# A nanobody against a mycobacterial cellulose-binding domain

The target is a cellulose-binding domain-containing protein from the Mycobacterium ulcerans group, possibly one domain of a longer chain. The binder is a 116-residue nanobody, numbered sequentially rather than by an antibody scheme.

Target: MLNGESCTSAPDLAPASAPPPPSADDAAATLAVISQWNTGFVANYEIANTGSTALDGWKLEFDLPADESVTRAWSSKLSKTGTHYVLTPESYNTTIAPGSSGTVGFQAAQTSTYSAPANCQLNGKTCGDGPAPTASVRH

Starting design: EVQLVESGGGLVQAGGSLRLFCAASGFTVSDYYMAWLRQAPGKRREWVALIIDGDLTFYADSVKDRFTISRDNAKNTVSLQMNSLKPEDTAIYFCARYIEGGRLLWGQGTQVTVSS

Predicted structure:
Amino acid sequence: MLNGESCTSAPDLAPASAPPPPSADDAAATLAVISQWNTGFVANYEIANTGSTALDGWKLEFDLPADESVTRAWSSKLSKTGTHYVLTPESYNTTIAPGSSGTVGFQAAQTSTYSAPANCQLNGKTCGDGPAPTASVRH
Amino acid sequence: EVQLVESGGGLVQAGGSLRLFCAASGFTVSDYYMAWLRQAPGKRREWVALIIDGDLTFYADSVKDRFTISRDNAKNTVSLQMNSLKPEDTAIYFCARYIEGGRLLWGQGTQVTVSS
């Protein structure tokens, strides 16, 4: 088995006299529901750095419907405004190395049928669509 | 190589107790979310219990307050203490490790049969 992070995404831009600004293509956040019961669920966000430089500082935001609410989070600091939630790093996971991922999680209450978090943003950009790169699947 | 080996299953009377064990090799159990799932005859595999960072634990409603998931980092094992067993708890029980994307690696399972 190999953790092979040799997967590549779209071609990188050529070097310029100043480095290009970071883009949404350099990072992604992917939701996974871990556990679910009648009155709540546990979910993870996997924050993947698909770029070539360290992701230094991240801010993950999402909305929940009014009948769901985050009751605790781990590996992140939680804040809430209405139905909008913000997760920011702890001291030990502020930086995600190139080709690596960090995992954060939360427990939420629900009072009716599960609805997924919506409007996910990572550092102000749409979280992207797809799983974090699967390091050891092949290549 | 990564392996999960479940043990401790068997036949038990309703109202009884049983403790399942999951021996892990090829990785350290404290570095991963670990879970127990079960599959009853003719049913989908269902989540039973989860243990995560800081030994936070979560349970399916059907087993809450009767089952306890725990881990022993020195032995690299995960356990499921099952008390007040009911015939509805009859299933093959699987130990699982979560990997990226919420996918699971699991072992071969251990049969638990609860007679009335």
């Amino acid at each position: 088995m190999l953790n092979g992070e040799s997967c590549t995404s779209a071609p990188d831009l050529a070097p310029a006299s100043a480095p290009p600004p970071p883009s949404a293509d350099d990072a992604a956040a992917t939701l996974a529901v871990i556990s679910q019961w009648n009155t709540g669920f546990v979910a993870n966000y996997e924050i993947a750095n698909t770029g070539s430089t360290a992701l230094d500082g991240w801010k993950l935001e999402f909305d929940l419907p009014a009948d769901e609410s985050v009751t605790r989070a781990w590996s992140s600091k939680l804040s809430k405004t209405g139905t909008h939630y913000v997760l920011t790093p702890e001291s030990y996971n502020t930086t995600i190395a190139p080709g690596s991922s960090g995992t954060v999680g939360f427990q939420a209450a629900q009072t009716s049928t599960y609805s997924a978090p919506a409007n996910c943003q990572l550092n102000g950009k749409t979280c992207g669509d797809g799983p974090a790169p699967t390091a050891s699947v092949r290549h | 190589e990564v392996q999960l080996v479940e043990s401790g299953g068997g036949l038990v009377q309703a109202g009884g107790s049983l403790r399942l064990f999951c021996a892990a090799s090829g990785f350290t159990v404290s570095d991963y979310y670990m879970a127990w799932l079960r599959q009853a005859p003719g049913k989908r595999r269902e989540w039973v219990a989860l243990i995560i960072d800081g030994d936070l634990t979560f349970y399916a409603d059907s087993v809450k307050d009767r089952f306890t998931i725990s881990r022993d980092n020195a032995k690299n094992t995960v356990s499921l203490q099952m008390n007040s067993l009911k015939p509805e708890d009859t299933a093959i029980y699987f130990c699982a490790r979560y990997i990226e994307g919420g996918r699971l690696l699991w072992g071969q399972g251990t049969q638990v049969t609860v007679s009335s």

All structures here are computed, and the effect of each swap is inferred from the modelled interface rather than measured.

The starting design lies across the target's strands. Its CDR1 residue Tyr33 sits among target Ile34, Asn44 and Trp74. From CDR2, Leu50 and Phe58 meet target Val42 and its neighbours, while Ile52 and Leu56 reach target Trp74 and Arg72. Framework residues Trp47 and Asp61 cover the target's stretch from Ser35 to Asn38, and in CDR3, Tyr98 rests on target Ile34. Each round is made from and compared with the reference, the best design up to that point.

## CDR1 and CDR2 beside target Trp74

Round 1 is p.Tyr33Leu. The tyrosine lies against target Ile34 and Asn44 and hydrogen-bonds to Asn44 and Trp74. Predicted affinity falls sharply, and the variant cannot be placed reliably on the target. Leucine is hydrophobic but shorter and has no hydroxyl, so the site probably needs tyrosine's combination of a flat ring and a polar tip.

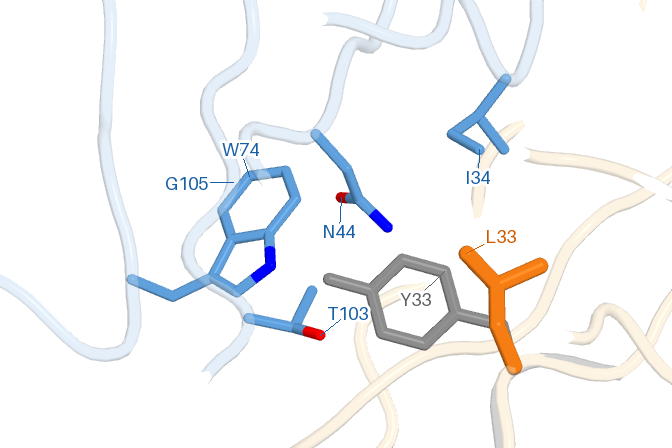
The p.Tyr33Leu variant is overlaid on the reference pose near target Ile34, Asn44 and Trp74, with the old side chain gray, the new one orange and target residues blue. Each close-up shows one of several predicted models, with close polar atoms joined by dashes; the text goes by what most predictions agree on, which may be fewer bonds.

Round 2, p.Ile52Thr, changes a CDR2 residue that leans on target Trp74. Predicted binding is reduced, with no dependable model of the complex. Threonine keeps the branched shape but is smaller and more polar, which likely makes it a poorer cover for the indole ring.

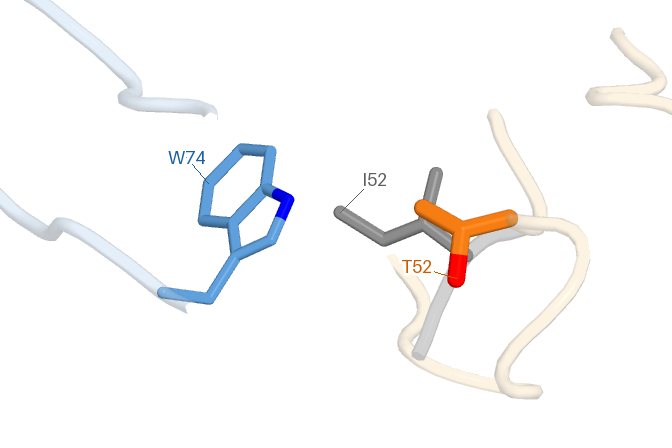
Binder swap p.Ile52Thr is shown beside target Trp74.

Round 3 combines p.Tyr33Gln/p.Gly101Ala/p.Gly102Ala. Tyr33 makes the contacts described above, while both CDR3 glycines graze target Ala32, with Gly101 also near target Glu46 and Gly102 near target Ile34. The set is expected to reduce affinity, and its placement is uncertain. Glutamine can hydrogen-bond but has no ring, and the alanines may restrict the loop, so either change could be responsible.

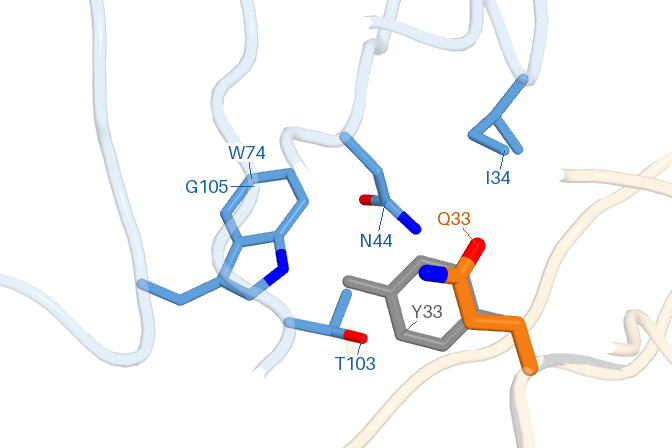
The p.Tyr33Gln swap is overlaid on the reference pose among target Ile34, Asn44 and Trp74.

## CDR3 near target Ile34 and Glu46

Round 4 is p.Leu104Trp, at a CDR3 position with no consistent target contact. Predicted binding is improved, and this variant becomes the reference. The tryptophan reaches target Ile34, and binder Tyr98 trades its hydrogen bond to the Ile34 backbone for one to target Glu46. The larger ring probably buries hydrophobic surface that leucine leaves open.

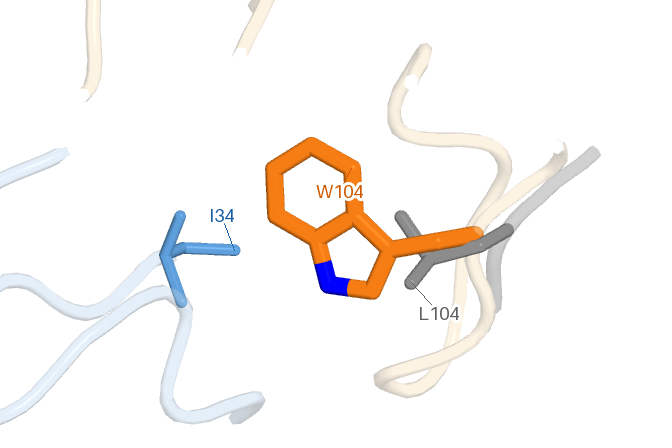
Binder swap p.Leu104Trp is drawn with target Ile34.

Round 5 tries p.Glu100Gly/p.Trp104Tyr. In the reference, Glu100 sits close to the like-charged target Glu46, and Trp104 covers target Ile34. Predicted affinity drops steeply. Gly100 makes no lasting contact, and Tyr104 hydrogen-bonds to the backbone of target Ile34 instead of packing against the residue. The binder shifts, its Leu56 leaving target Arg72 and its Asp61 losing packing and a backbone hydrogen bond at target Asn38. Removing a repulsive charge should help, so the smaller ring is the likelier cause, though this pair cannot settle it.

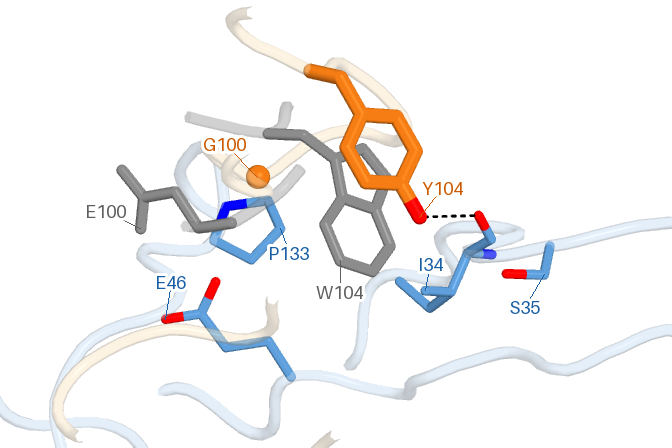
The pair p.Glu100Gly/p.Trp104Tyr is shown with target Ile34, Ser35 and Glu46.

## The Arg72 and Trp74 patch and the loops around it

Round 6 brings together p.Asp53Asn/p.Leu56Trp/p.Glu100Gly. Asp53 has no regular partner, Leu56 now touches both target Arg72 and Trp74, and Glu100 is still near target Glu46. The combination is expected to enhance affinity, and all three swaps are carried forward. Trp56 meets the same two target residues, Asn53 stays clear, and Gly100 only brushes target Glu46. Binder Phe58 gives up a contact with target Trp74. An indole offers a broad face to both arginine and tryptophan, and losing Glu100 should ease repulsion, but the credit cannot be divided. Gly100 is at least tolerated, which adds to the suspicion on Tyr104 in round 5.

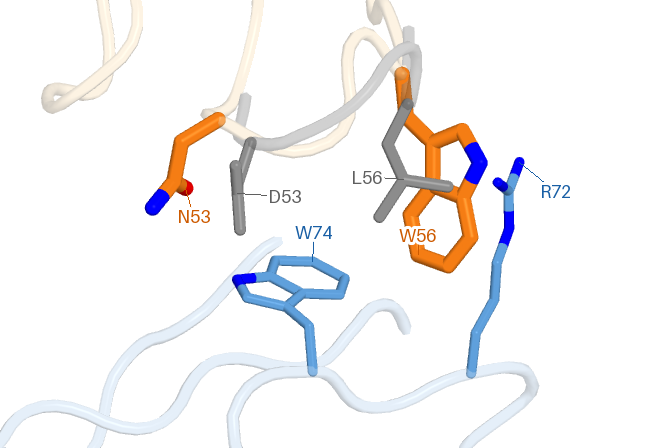
Swaps p.Asp53Asn/p.Leu56Trp appear with target Arg72 and Trp74.

Round 7, p.Trp56Ile/p.Trp104Tyr, replaces the tryptophan on target Arg72 and Trp74 and the one on target Ile34. Predicted binding is greatly reduced, and no trustworthy arrangement emerges. Both replacements offer less surface, which plausibly loosens two separate patches at once.

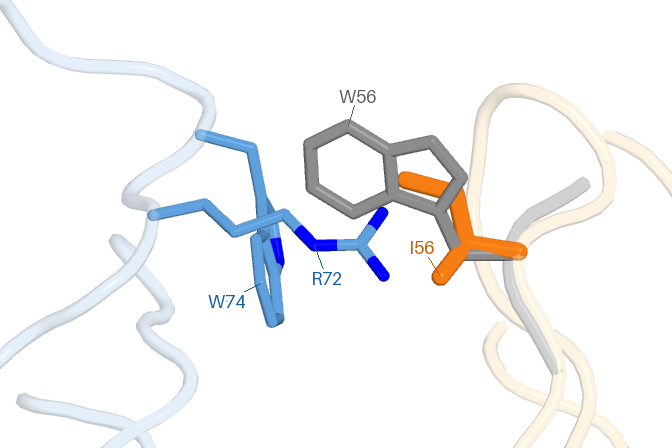
The p.Trp56Ile swap is overlaid on the reference pose at target Arg72 and Trp74.

Round 8 is p.Ile99Tyr, at a CDR3 residue that does not consistently reach the target. Predicted affinity falls. The tyrosine finds no partner either, but the binder moves: its Phe58 picks up target Arg72, and its Gly101 backbone loses a hydrogen bond to target Glu46. The effect seems indirect, perhaps through the shape of CDR3.

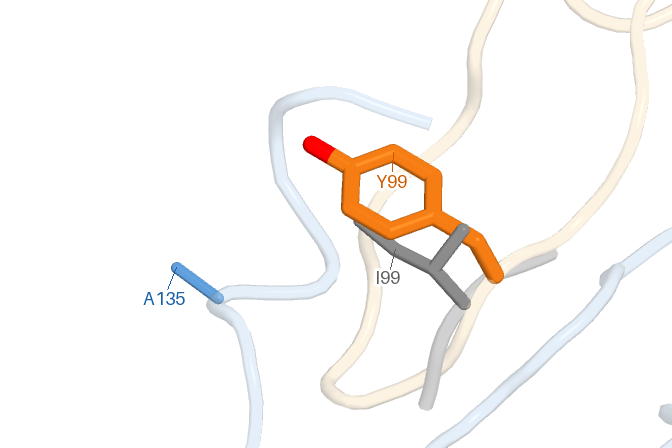
Binder swap p.Ile99Tyr is drawn with target Ala135.

Round 9 tests p.Gly54Glu/p.Trp56Leu/p.Ile99Leu. Of the old residues, only Trp56 holds steady contacts, with target Arg72 and Trp74. A large fall in affinity is predicted. Leu56 still touches both, Glu54 engages nothing, and Leu99 skims target Thr134. The binder settles differently, with its Phe58 back on target Trp74. Leucine's smaller surface at 56 may matter, as may the added charge or the CDR3 change, but the contacts alone do not explain so large a loss.

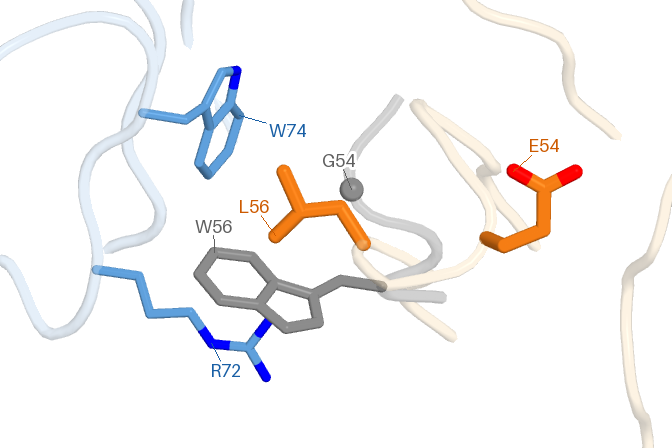
Swaps p.Gly54Glu/p.Trp56Leu are shown with target Arg72 and Trp74.

## The centre of the interface

Round 10 is p.Tyr33Leu/p.Leu50Phe. Tyr33 now packs against target Ile34, Asn44 and Trp74 and hydrogen-bonds to the latter two, while Leu50 fits against target Ile34 and Val42. Predicted affinity falls a long way, leaving the binding mode unresolved. Phenylalanine could crowd the centre, but Leu33 alone has a similar effect in round 1, so little can be concluded about position 50.

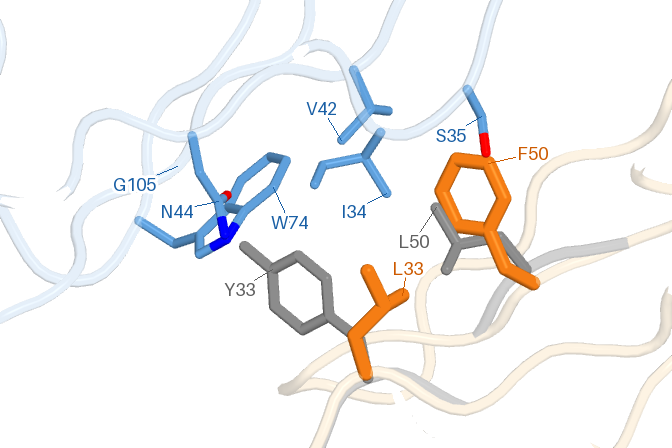
The pair p.Tyr33Leu/p.Leu50Phe is overlaid on the reference pose near target Ile34, Val42, Asn44 and Trp74.

Round 11 makes p.Tyr33His/p.Asp55Gly/p.Trp56Ile. Tyr33 and Trp56 both touch target Trp74 alongside their other partners, and Asp55 has no stable contact. These swaps are expected to reduce affinity severely, and the modelled complex is unreliable. Histidine is aromatic and polar but may be too short to reproduce tyrosine's hydrogen bonds. The simultaneous loss of Trp56 is another possible cause.

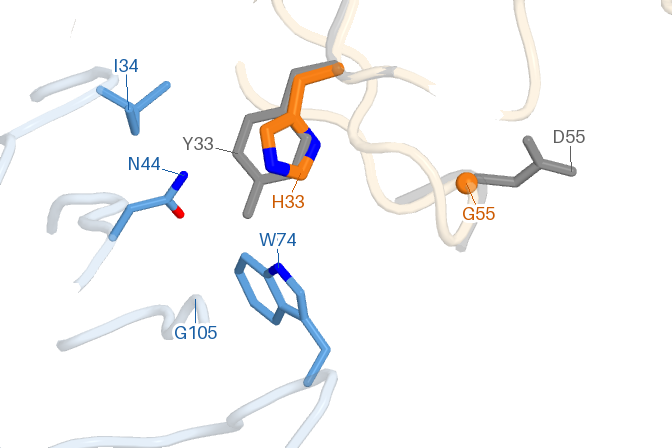
Swaps p.Tyr33His/p.Asp55Gly are overlaid on the reference pose with target Ile34, Asn44 and Trp74.

## From target Leu31 across the strands to Trp74

Round 12, p.Gly54Leu/p.Gly102Arg, replaces a CDR2 glycine with no firm contact and a CDR3 glycine that just reaches target Ala32. Predicted affinity rises, and the pair enters the reference. Leu54 joins the cluster on target Trp74, while Arg102 lies along target Ala32 and hydrogen-bonds to the backbone of target Leu31. Binder Trp47 also gains packing on target Gln36. Both swaps plausibly help by extending the interface, one with a hydrophobic side chain and the other with a long hydrogen-bond donor, though neither is tested alone.

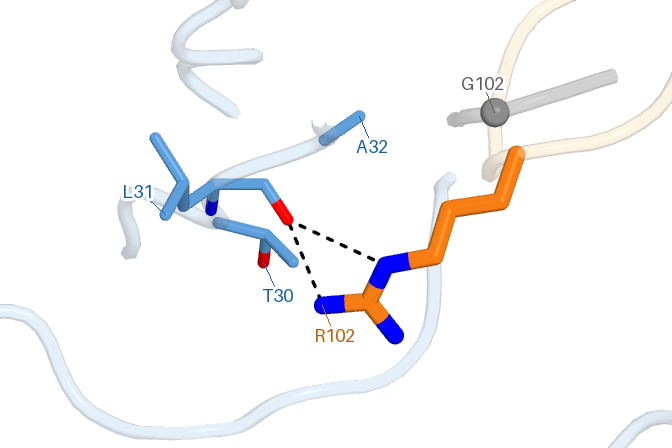
Binder swap p.Gly102Arg is shown with target Thr30, Leu31 and Ala32.

Round 13 is p.Leu50Asn/p.Trp104Thr/p.Leu105Tyr. Leu50 and Trp104 both contact target Ile34, Leu50 also meets target Val42, and Leu105 rests on target Leu2. Predicted binding is much reduced, with no convincing placement. Two smaller polar residues now replace hydrophobic partners of target Ile34, which is a likely cause. The effect of Tyr105 cannot be separated from theirs.

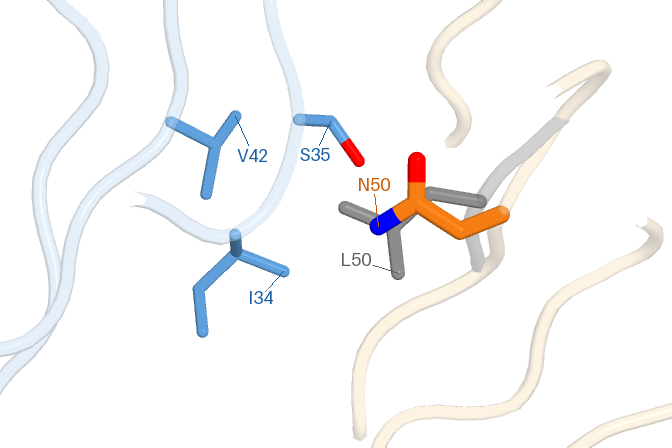
The p.Leu50Asn swap is overlaid on the reference pose at target Ile34, Ser35 and Val42.

Round 14 applies p.Asn53Pro/p.Trp56Leu/p.Arg102Gly. Asn53 has no steady partner, Trp56 spans target Arg72 and Trp74, and Arg102 engages target Leu31 and Ala32. Predicted affinity falls heavily. Leu56 keeps only target Trp74, Gly102 scarcely reaches target Ala32, and Pro53 grazes target Val137. As the binder shifts, its Phe58 meets target Trp74 and its Asp61 loses a hydrogen bond to target Asn38. Shrinking two contact residues probably costs grip in both loops, and proline may also distort CDR2.

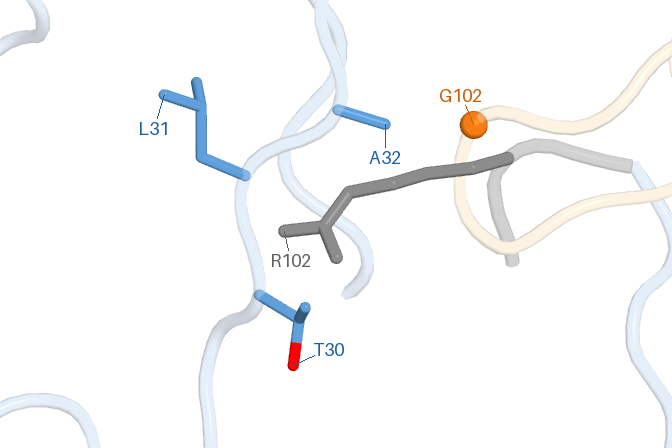
Binder swap p.Arg102Gly is drawn beside target Thr30, Leu31 and Ala32.

Round 15 is p.Leu50Gln/p.Phe58Trp/p.Tyr59Leu. Leu50 covers target Ile34 and Val42, Phe58 nestles among target Trp37, Val42 and Gln107, and Tyr59 lightly touches target Trp37. The trio is expected to reduce affinity greatly, and the binder's position is again uncertain. Glutamine puts an amide against hydrophobic side chains and tryptophan may be too bulky for its site, but no swap is isolated.

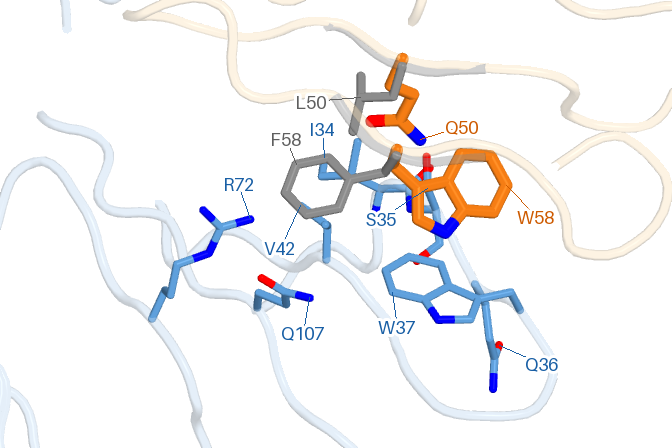
Swaps p.Leu50Gln/p.Phe58Trp are overlaid on the reference pose near target Ile34, Trp37, Val42 and Gln107.

## What the target wants from a binder

The best design is the reference from round 12, carrying p.Asp53Asn/p.Gly54Leu/p.Leu56Trp/p.Glu100Gly/p.Gly102Arg/p.Leu104Trp. Its predicted binding is greatly improved over the start, and its interface is modelled with confidence.

Final design: EVQLVESGGGLVQAGGSLRLFCAASGFTVSDYYMAWLRQAPGKRREWVALIINLDWTFYADSVKDRFTISRDNAKNTVSLQMNSLKPEDTAIYFCARYIGGRRWLWGQGTQVTVSS

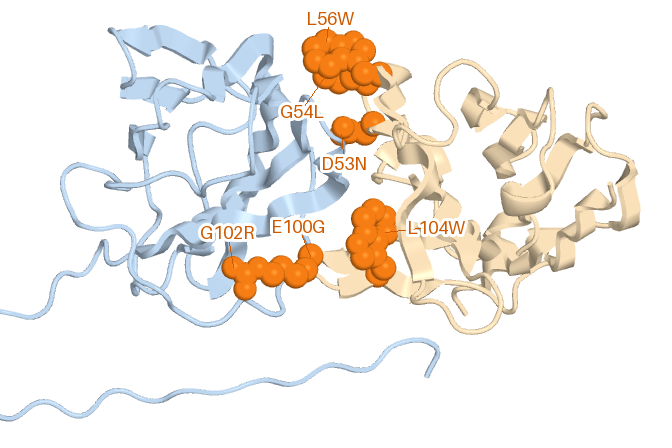
The whole final complex is shown with the target pale blue, the binder pale orange and side chains that differ from the start as orange spheres.

The predictions favor hydrophobic cover on two patches. At target Ile34 and Val42, that comes from binder Leu50, Tyr98 and Trp104, the tryptophan being the only gain traced to a single swap. At target Trp74 and Arg72, it comes from binder Ile52, Leu54 and a broad aromatic at 56. Between the patches, binder Tyr33 supplies both a ring and hydrogen bonds to target Asn44 and Trp74, and no design lacking it matches its reference.

Around this core, the models favor keeping binder Phe58 against target Trp37, Val42 and Gln107, and the untested framework residues Trp47 and Asp61 along target Ser35 to Asn38. In CDR3, they favor hydrogen-bond donors: Tyr98 and the Gly101 backbone for target Glu46, and Arg102 for the backbone of target Leu31. Binder Arg103 and Leu105 add packing on target Glu5 and Leu2.

The predictions argue against smaller or more polar residues at binder positions 50, 52, 56 and 104, and probably against an acidic side chain near target Glu46, although most of that evidence comes from combined swaps. Positions without contacts also need care, since tyrosine at binder position 99 reduces predicted binding without itself engaging the target.